Mutating a minibinder against an archaeal KEOPS subunit

The target was a subunit of the KEOPS complex from Candidatus Bathyarchaeota, or possibly one domain of that subunit.

Target sequence: MGKARFKATIRFEAKNFRVAKAIALSVTPDNLTAPKGLKVKTMAVGRMVVSTVECNKSFETFLSTINDLIVCLQATEKSLRVV

Starting 94-residue binder: SESEEELLLYLAASIAILLSRRNLDPTREWEVTAQYEVDGNVSQKTVTIGKDAAKKSPEEAAEEAVAKVVSGKKLSKKEKKKLLELALAQFAAQ

Predicted complex (target, then binder):
Amino acid sequence: MGKARFKATIRFEAKNFRVAKAIALSVTPDNLTAPKGLKVKTMAVGRMVVSTVECNKSFETFLSTINDLIVCLQATEKSLRVV
Amino acid sequence: SESEEELLLYLAASIAILLSRRNLDPTREWEVTAQYEVDGNVSQKTVTIGKDAAKKSPEEAAEEAVAKVVSGKKLSKKEKKKLLELALAQFAAQ
């Protein structure tokens, strides 16, 4: 019943496990506001940051959600590079 | 079924365009796996967006991503143009 129409997994490798975990904890769906029909989750698997997006709404909404997520991931990573 | 494949290709191309505009770290690769399901059949495509992405225009990145996604499939010139136009339209809003 709850199968999403669109699903994406976005993966990238962080500098180390500590950074990957920090990104996952700092990047929260709360900043993106996840309305009905969207599910966004981010976790660390080793050095990999893995985000999943599930969407039952329009394709345009799906792309916008992915874009906002990527912006957030990059911003978070940049903030962790301080010194 | 044909429109579903076009949508998946559009998704992959749109994601590649969005990532290319973020001036990603040139030593880092992003991997995006997109999927959708129709009538129990899951369609999936993985696109790797890597260290050359920051040098490419959105148009070049979209063309490359579409080419990678459609590899091995025969699409008409009109179909490829339609997919690229849809992907770029989304990117233009950014």
């Amino acid at each position: 019943m709850g199968k999403a129409r669109f699903k994406a997994t976005i993966r990238f490798e962080a500098k180390n496990f500590r950074v990957a975990k920090a990104i996952a904890l700092s990047v929260t769906p709360d900043n993106l506001t996840a309305p009905k029909g969207l599910k966004v989750k981010t976790m660390a698997v080793g050095r990999m940051v893995v985000s999943t997006v599930e969407c039952n709404k329009s394709f345009e909404t799906f792309l916008s959600t992915i874009n906002d997520l990527i912006v957030c991931l990059q911003a978070t990573e940049k903030s962790l590079r301080v010194v | 079924s044909e429109s579903e494949e076009e949508l998946l290709l559009y998704l992959a191309a749109s994601i590649a365009i969005l990532l290319s505009r973020r001036n990603l770290d040139p030593t880092r690769e992003w991997e995006v796996t997109a999927q959708y399901e129709v009538d129990g059949n899951v369609s999936q495509k993985t696109v790797t967006i890597g260290k050359d992405a920051a040098k490419k225009s959105p148009e070049e990145a979209a063309e490359e991503a579409v080419a990678k996604v459609v590899s091995g499939k025969k699409l008409s010139k009109k179909e490829k143009k339609k997919l690229l136009e849809l992907a770029l339209a989304q990117f233009a809003a950014q």

The site combined a helical face, including target F59, F62, L63, I66, N67 and I70, with a strand running from target R5 to E13. The binder's first helix lay against the helical face, and its first strand paired with the target's strand. All structures and binding outcomes here were computed, not measured. Each mutant of the binder was compared with the baseline, the best design up to that point.

The first mutant, D25E with E37Q, scored level with the baseline. Salt bridges to target R81 and K3 disappeared, while Q37 gained a backbone hydrogen bond to target R5. The bridges were perhaps dispensable, or their loss was offset. The baseline stayed.

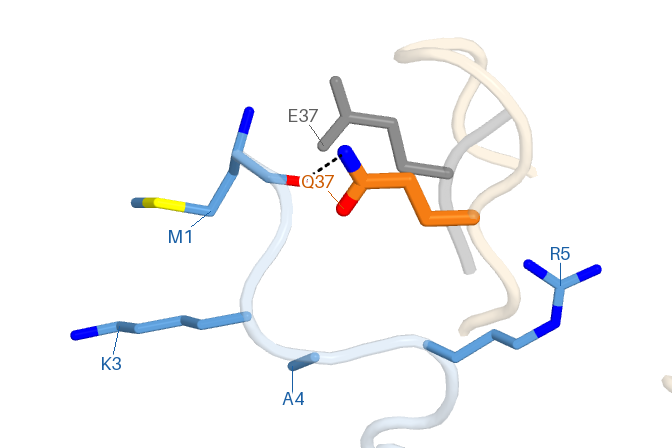
E37Q near target K3, A4 and R5, with the old side chain gray, the new one orange and target residues blue. Each close-up shows one of several predicted models, with close polar atoms joined by dashes; the description keeps to bonds found in a majority of the models.

Q35E was predicted to be harmless but no improvement, and was not kept. Glutamate, close to glutamine in shape, preserved both the backbone hydrogen bond and the packing with target K7.

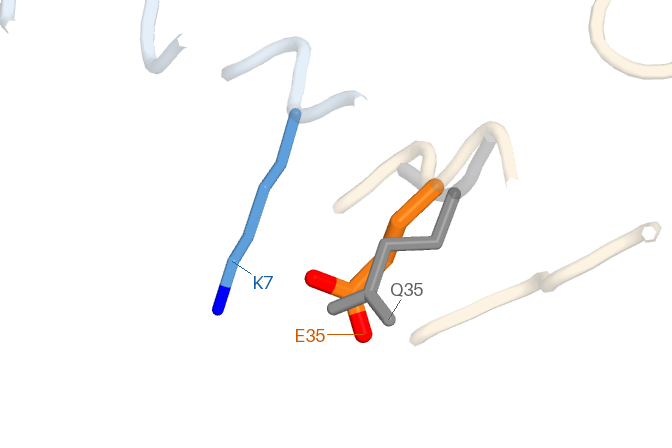
Q35E beside target K7.

L19F with E31Q also left predicted binding about unchanged, and was set aside. The larger F19 reached target I10 as well as I70. Q31 gave up the salt bridge to target R11 but held the backbone hydrogen bond, which needs no charged side chain.

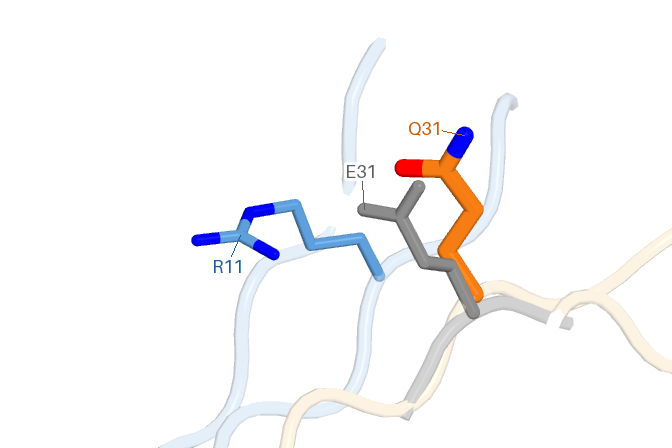
E31Q beside target R11.

E29Q with A34R was strongly disfavored by the calculation. Binder E29 had only grazed target R11 and F12, and A34 target K7 and A8, yet the mutant could not be placed reliably. A long, charged arginine may not fit where alanine sat, though neither mutation was tested alone.

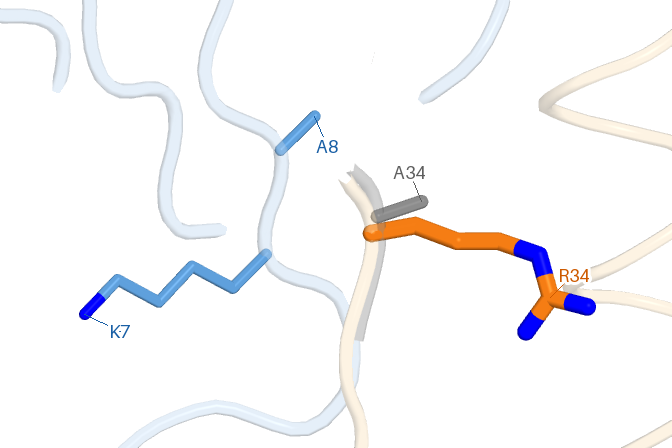
A34R near target K7 and A8.

L7G with I15R was predicted to bind worse, and its position on the target became uncertain. Binder L7 had made no consistent contact, while I15 had rested on target I66. Glycine can destabilize a helix, and arginine suits a nonpolar patch poorly, so either could have been responsible.

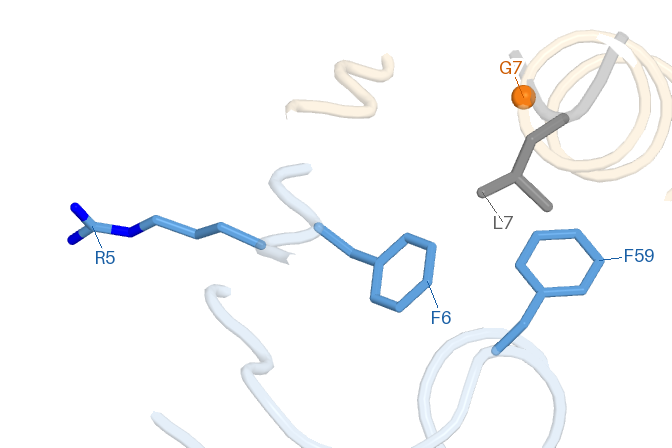
L7G near target R5, F6 and F59.

Q35D scored below the baseline. Glutamine had paired with target K7, whereas the aspartate mutant had no dependable placement. Since glutamate was tolerated, charge was an unlikely cause; aspartate's shorter reach and poor fit to strands were more plausible.

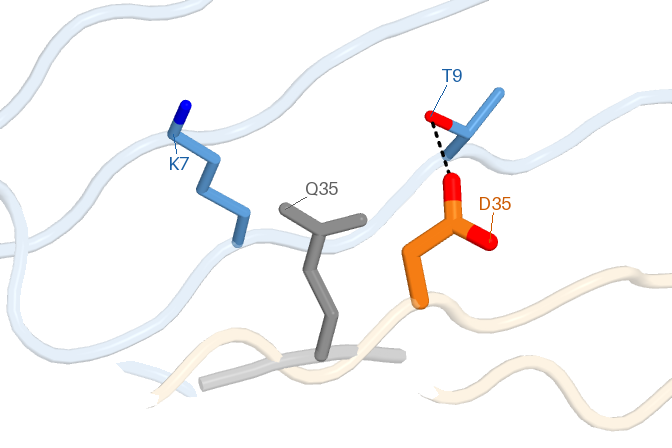
Q35D near target K7 and T9.

L11K was expected to hurt binding. Leucine had nestled against target F59 and F62, and with lysine no convincing complex emerged. Burying a charge against these aromatic rings was probably costly.

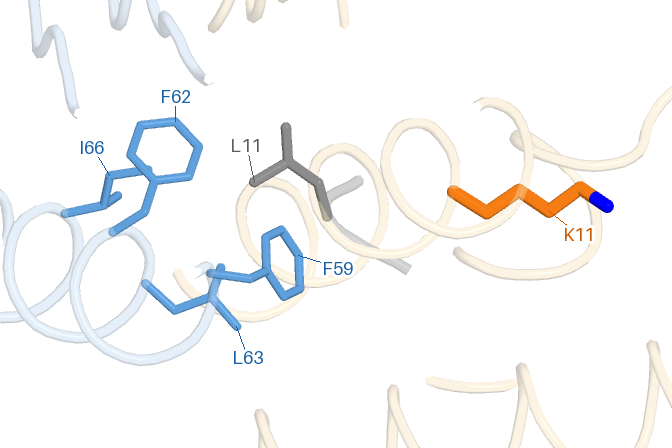
L11K laid onto the earlier design's pose, with target F59, F62, L63 and I66.

The calculation disfavored L11E with W30T, leaving the binding arrangement unclear. This mutant put the opposite charge at the same aromatic patch and removed a tryptophan that had covered target I10, F12, I70 and L73. Both mutations took away nonpolar surface.

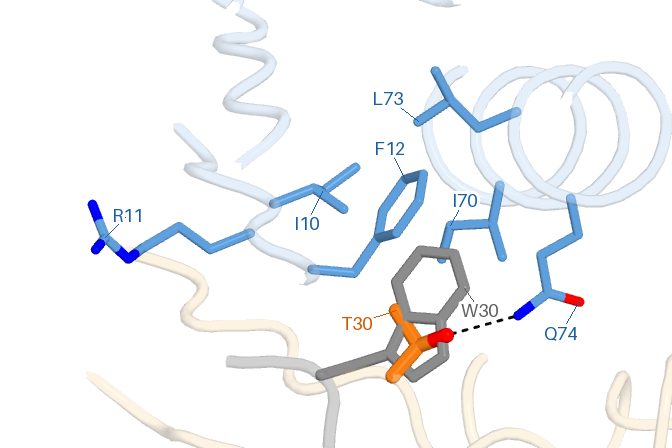
W30T among target I10, R11, F12, I70, L73 and Q74.

L11N with R28H was predicted to be harmful, and gave no trustworthy complex. Binder R28 had touched target F12, hydrogen-bonded to the E13 backbone and formed a salt bridge with E77, a combination histidine would struggle to match. Its share was unclear, however, because every polar replacement of binder L11 had come with a loss.

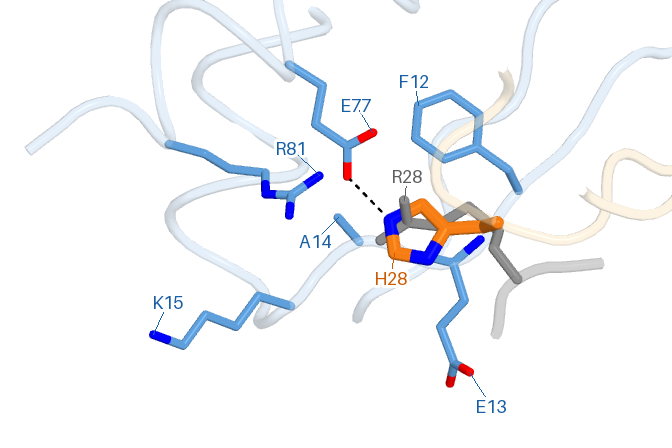
R28H near target F12, E13, K15, E77 and R81.

A34V was favored by the calculation and became the baseline. Valine still brushed target K7 and A8 and now just reached F62, while binder L11 gained contact with target F6. This small, branched residue suits strands and may have filled a little spare room.

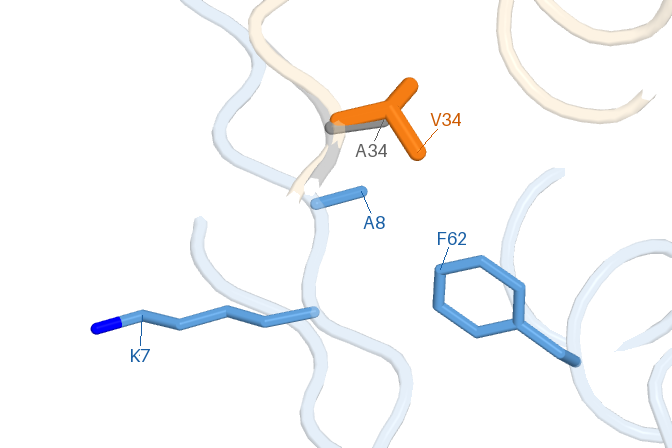
A34V with target K7, A8 and F62.

Q35E with Y36I was predicted to bind much better, and both mutations were carried forward. E35 kept the backbone bond to target K7. Tyrosine had contacted target A4 and F6, and isoleucine contacted only F6, so added contact did not explain the gain. The earlier neutrality of Q35E pointed toward Y36I, perhaps through a better fit in the strand, but Y36I was never isolated.

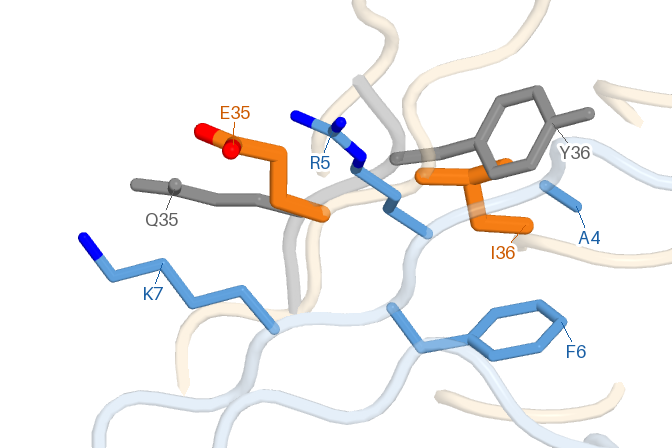
Q35E and Y36I along target A4, R5, F6 and K7.

A13Q with K45F scored far below this new baseline. Neither position held a steady contact with the target before or after. Binder R28 lost its hold on target F12 and nearby loop residues gained contacts, but this hardly explained so large a drop. The binder's own fold may have suffered.

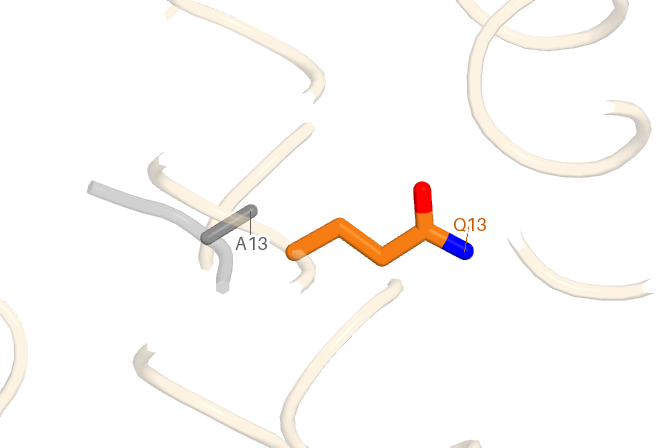
A13Q, with no target residue close enough to be drawn.

I15V with L18F was predicted to bind worse. The shorter V15 kept target I66 but lost L63, while F18 added target I70 to its contact with N67. Lost packing at one position or excess bulk at the other could have accounted for it.

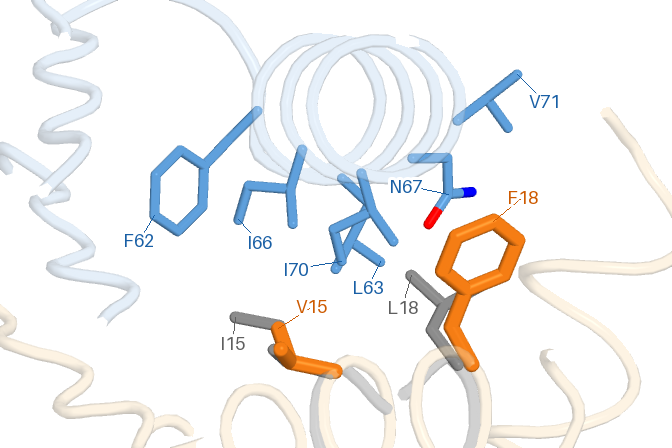
I15V and L18F facing target F62, L63, I66, N67, I70 and V71.

E31P with E35M was expected to hurt badly. P31 lost both the backbone bond and the salt bridge to target R11. The binder shifted, and position 35 paired with target T9 instead of K7. Proline lacks a backbone NH, making it the likelier cause of the disrupted pairing, although methionine was not tested separately.

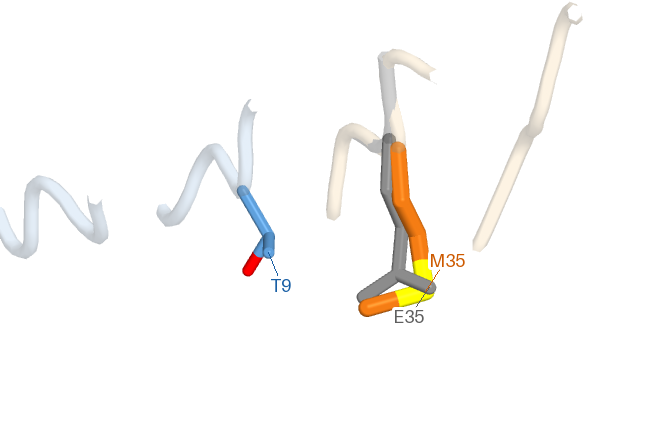
E35M beside target T9, with the old binder laid onto the new pose.

W30Y with E35R scored about the same as the baseline and was not adopted. Tyrosine retained target F12 but let go of I10 and L73. R35 kept the backbone bond to target K7 despite the reversed charge, suggesting that pairing mattered more than charge there.

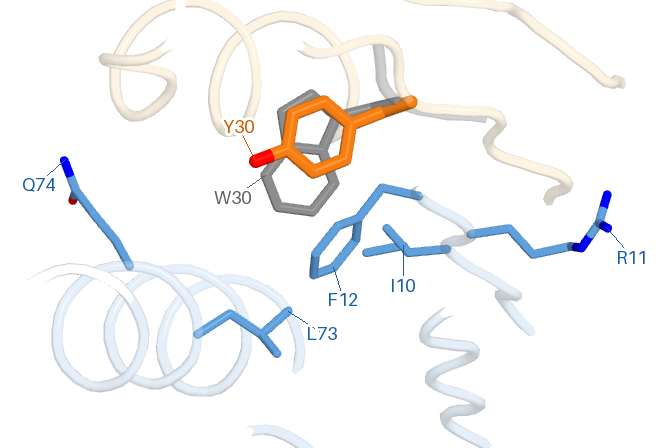
W30Y near target I10, R11, F12, L73 and Q74.

L18N with F91L was predicted to be helpful, and the pair entered the baseline. Leucine had simply leaned on target N67, whereas asparagine hydrogen-bonded to it and also touched I70. Position 91 had no consistent target contact in either form. Matching amide with amide was a plausible benefit, but the credit could not be divided.

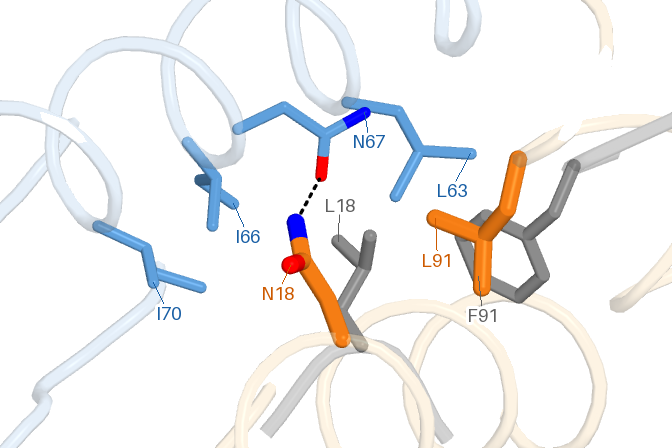
L18N and F91L with target L63, I66, N67 and I70.

I17Y with R21F was disfavored by the calculation. Neither position engaged the target steadily before or after, but binder R22 lost contact with target I70. The new rings may have disturbed the helix indirectly.

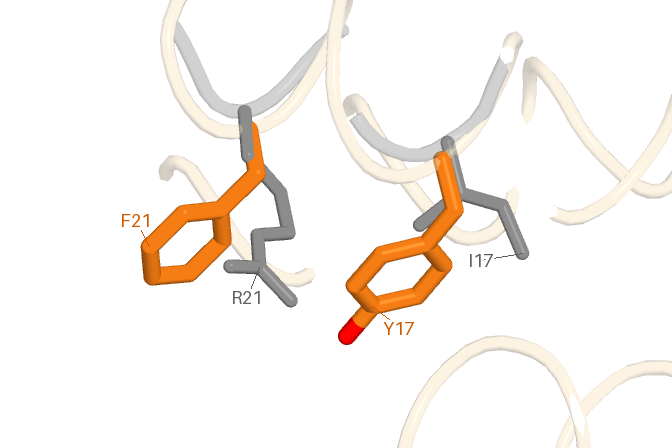
I17Y and R21F, with no target residue within drawing range.

I17Y alone also scored below the baseline, so it was sufficient for a predicted loss. Tyrosine made no steady target contact, yet binder N18 and R22 both came away from target I70. The bulkier residue may have altered how the helix sat within the binder.

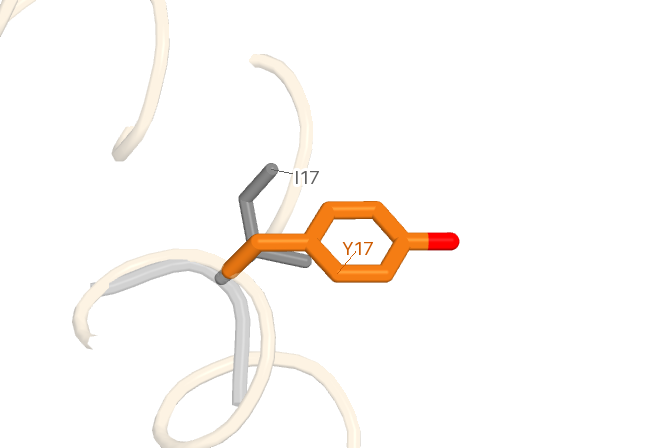
I17Y, with no target residue near enough to show.

The best design overall carried L18N, A34V, Q35E, Y36I and F91L. It was predicted to bind far better than the starting design, with a confidently modelled interface.

Final sequence: SESEEELLLYLAASIAINLSRRNLDPTREWEVTVEIEVDGNVSQKTVTIGKDAAKKSPEEAAEEAVAKVVSGKKLSKKEKKKLLELALAQLAAQ

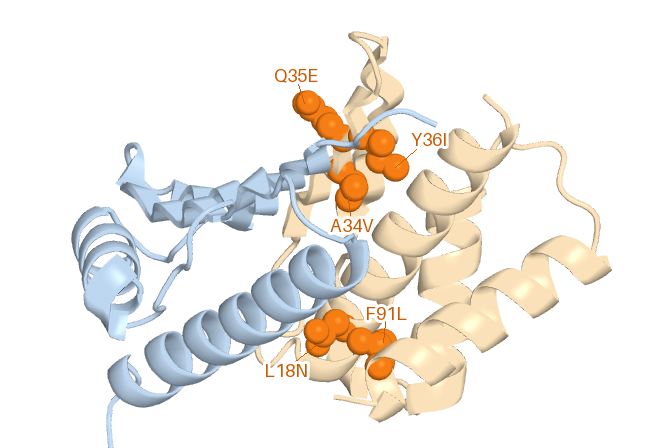
The final complex, with the target pale blue, the binder pale orange and side chains that differ from the start as orange spheres.

For this target, the predictions favored a nonpolar helix face beside a well-paired strand. On the helix, they favored leucine at binder position 11 against target F59 and F62, with isoleucine at 15 covering target L63 and I66. The best design also offered target N67 a hydrogen-bonding asparagine at 18. Along the strand, binder positions 31, 33, 35 and 37 paired with the backbone of target R11, T9, K7 and R5, and individual charges seemed less important. Between them, the favored design had an aromatic residue at 30 against target F12 and branched nonpolar residues at 32, 34 and 36.

The predictions argued against polar or charged residues at binder position 11, aspartate at 35 and tyrosine at 17. Less certainly, because these came in paired mutations, they argued against proline at 31, arginine at 15 or 34, threonine at 30, and the combination of A13Q and K45F away from the interface.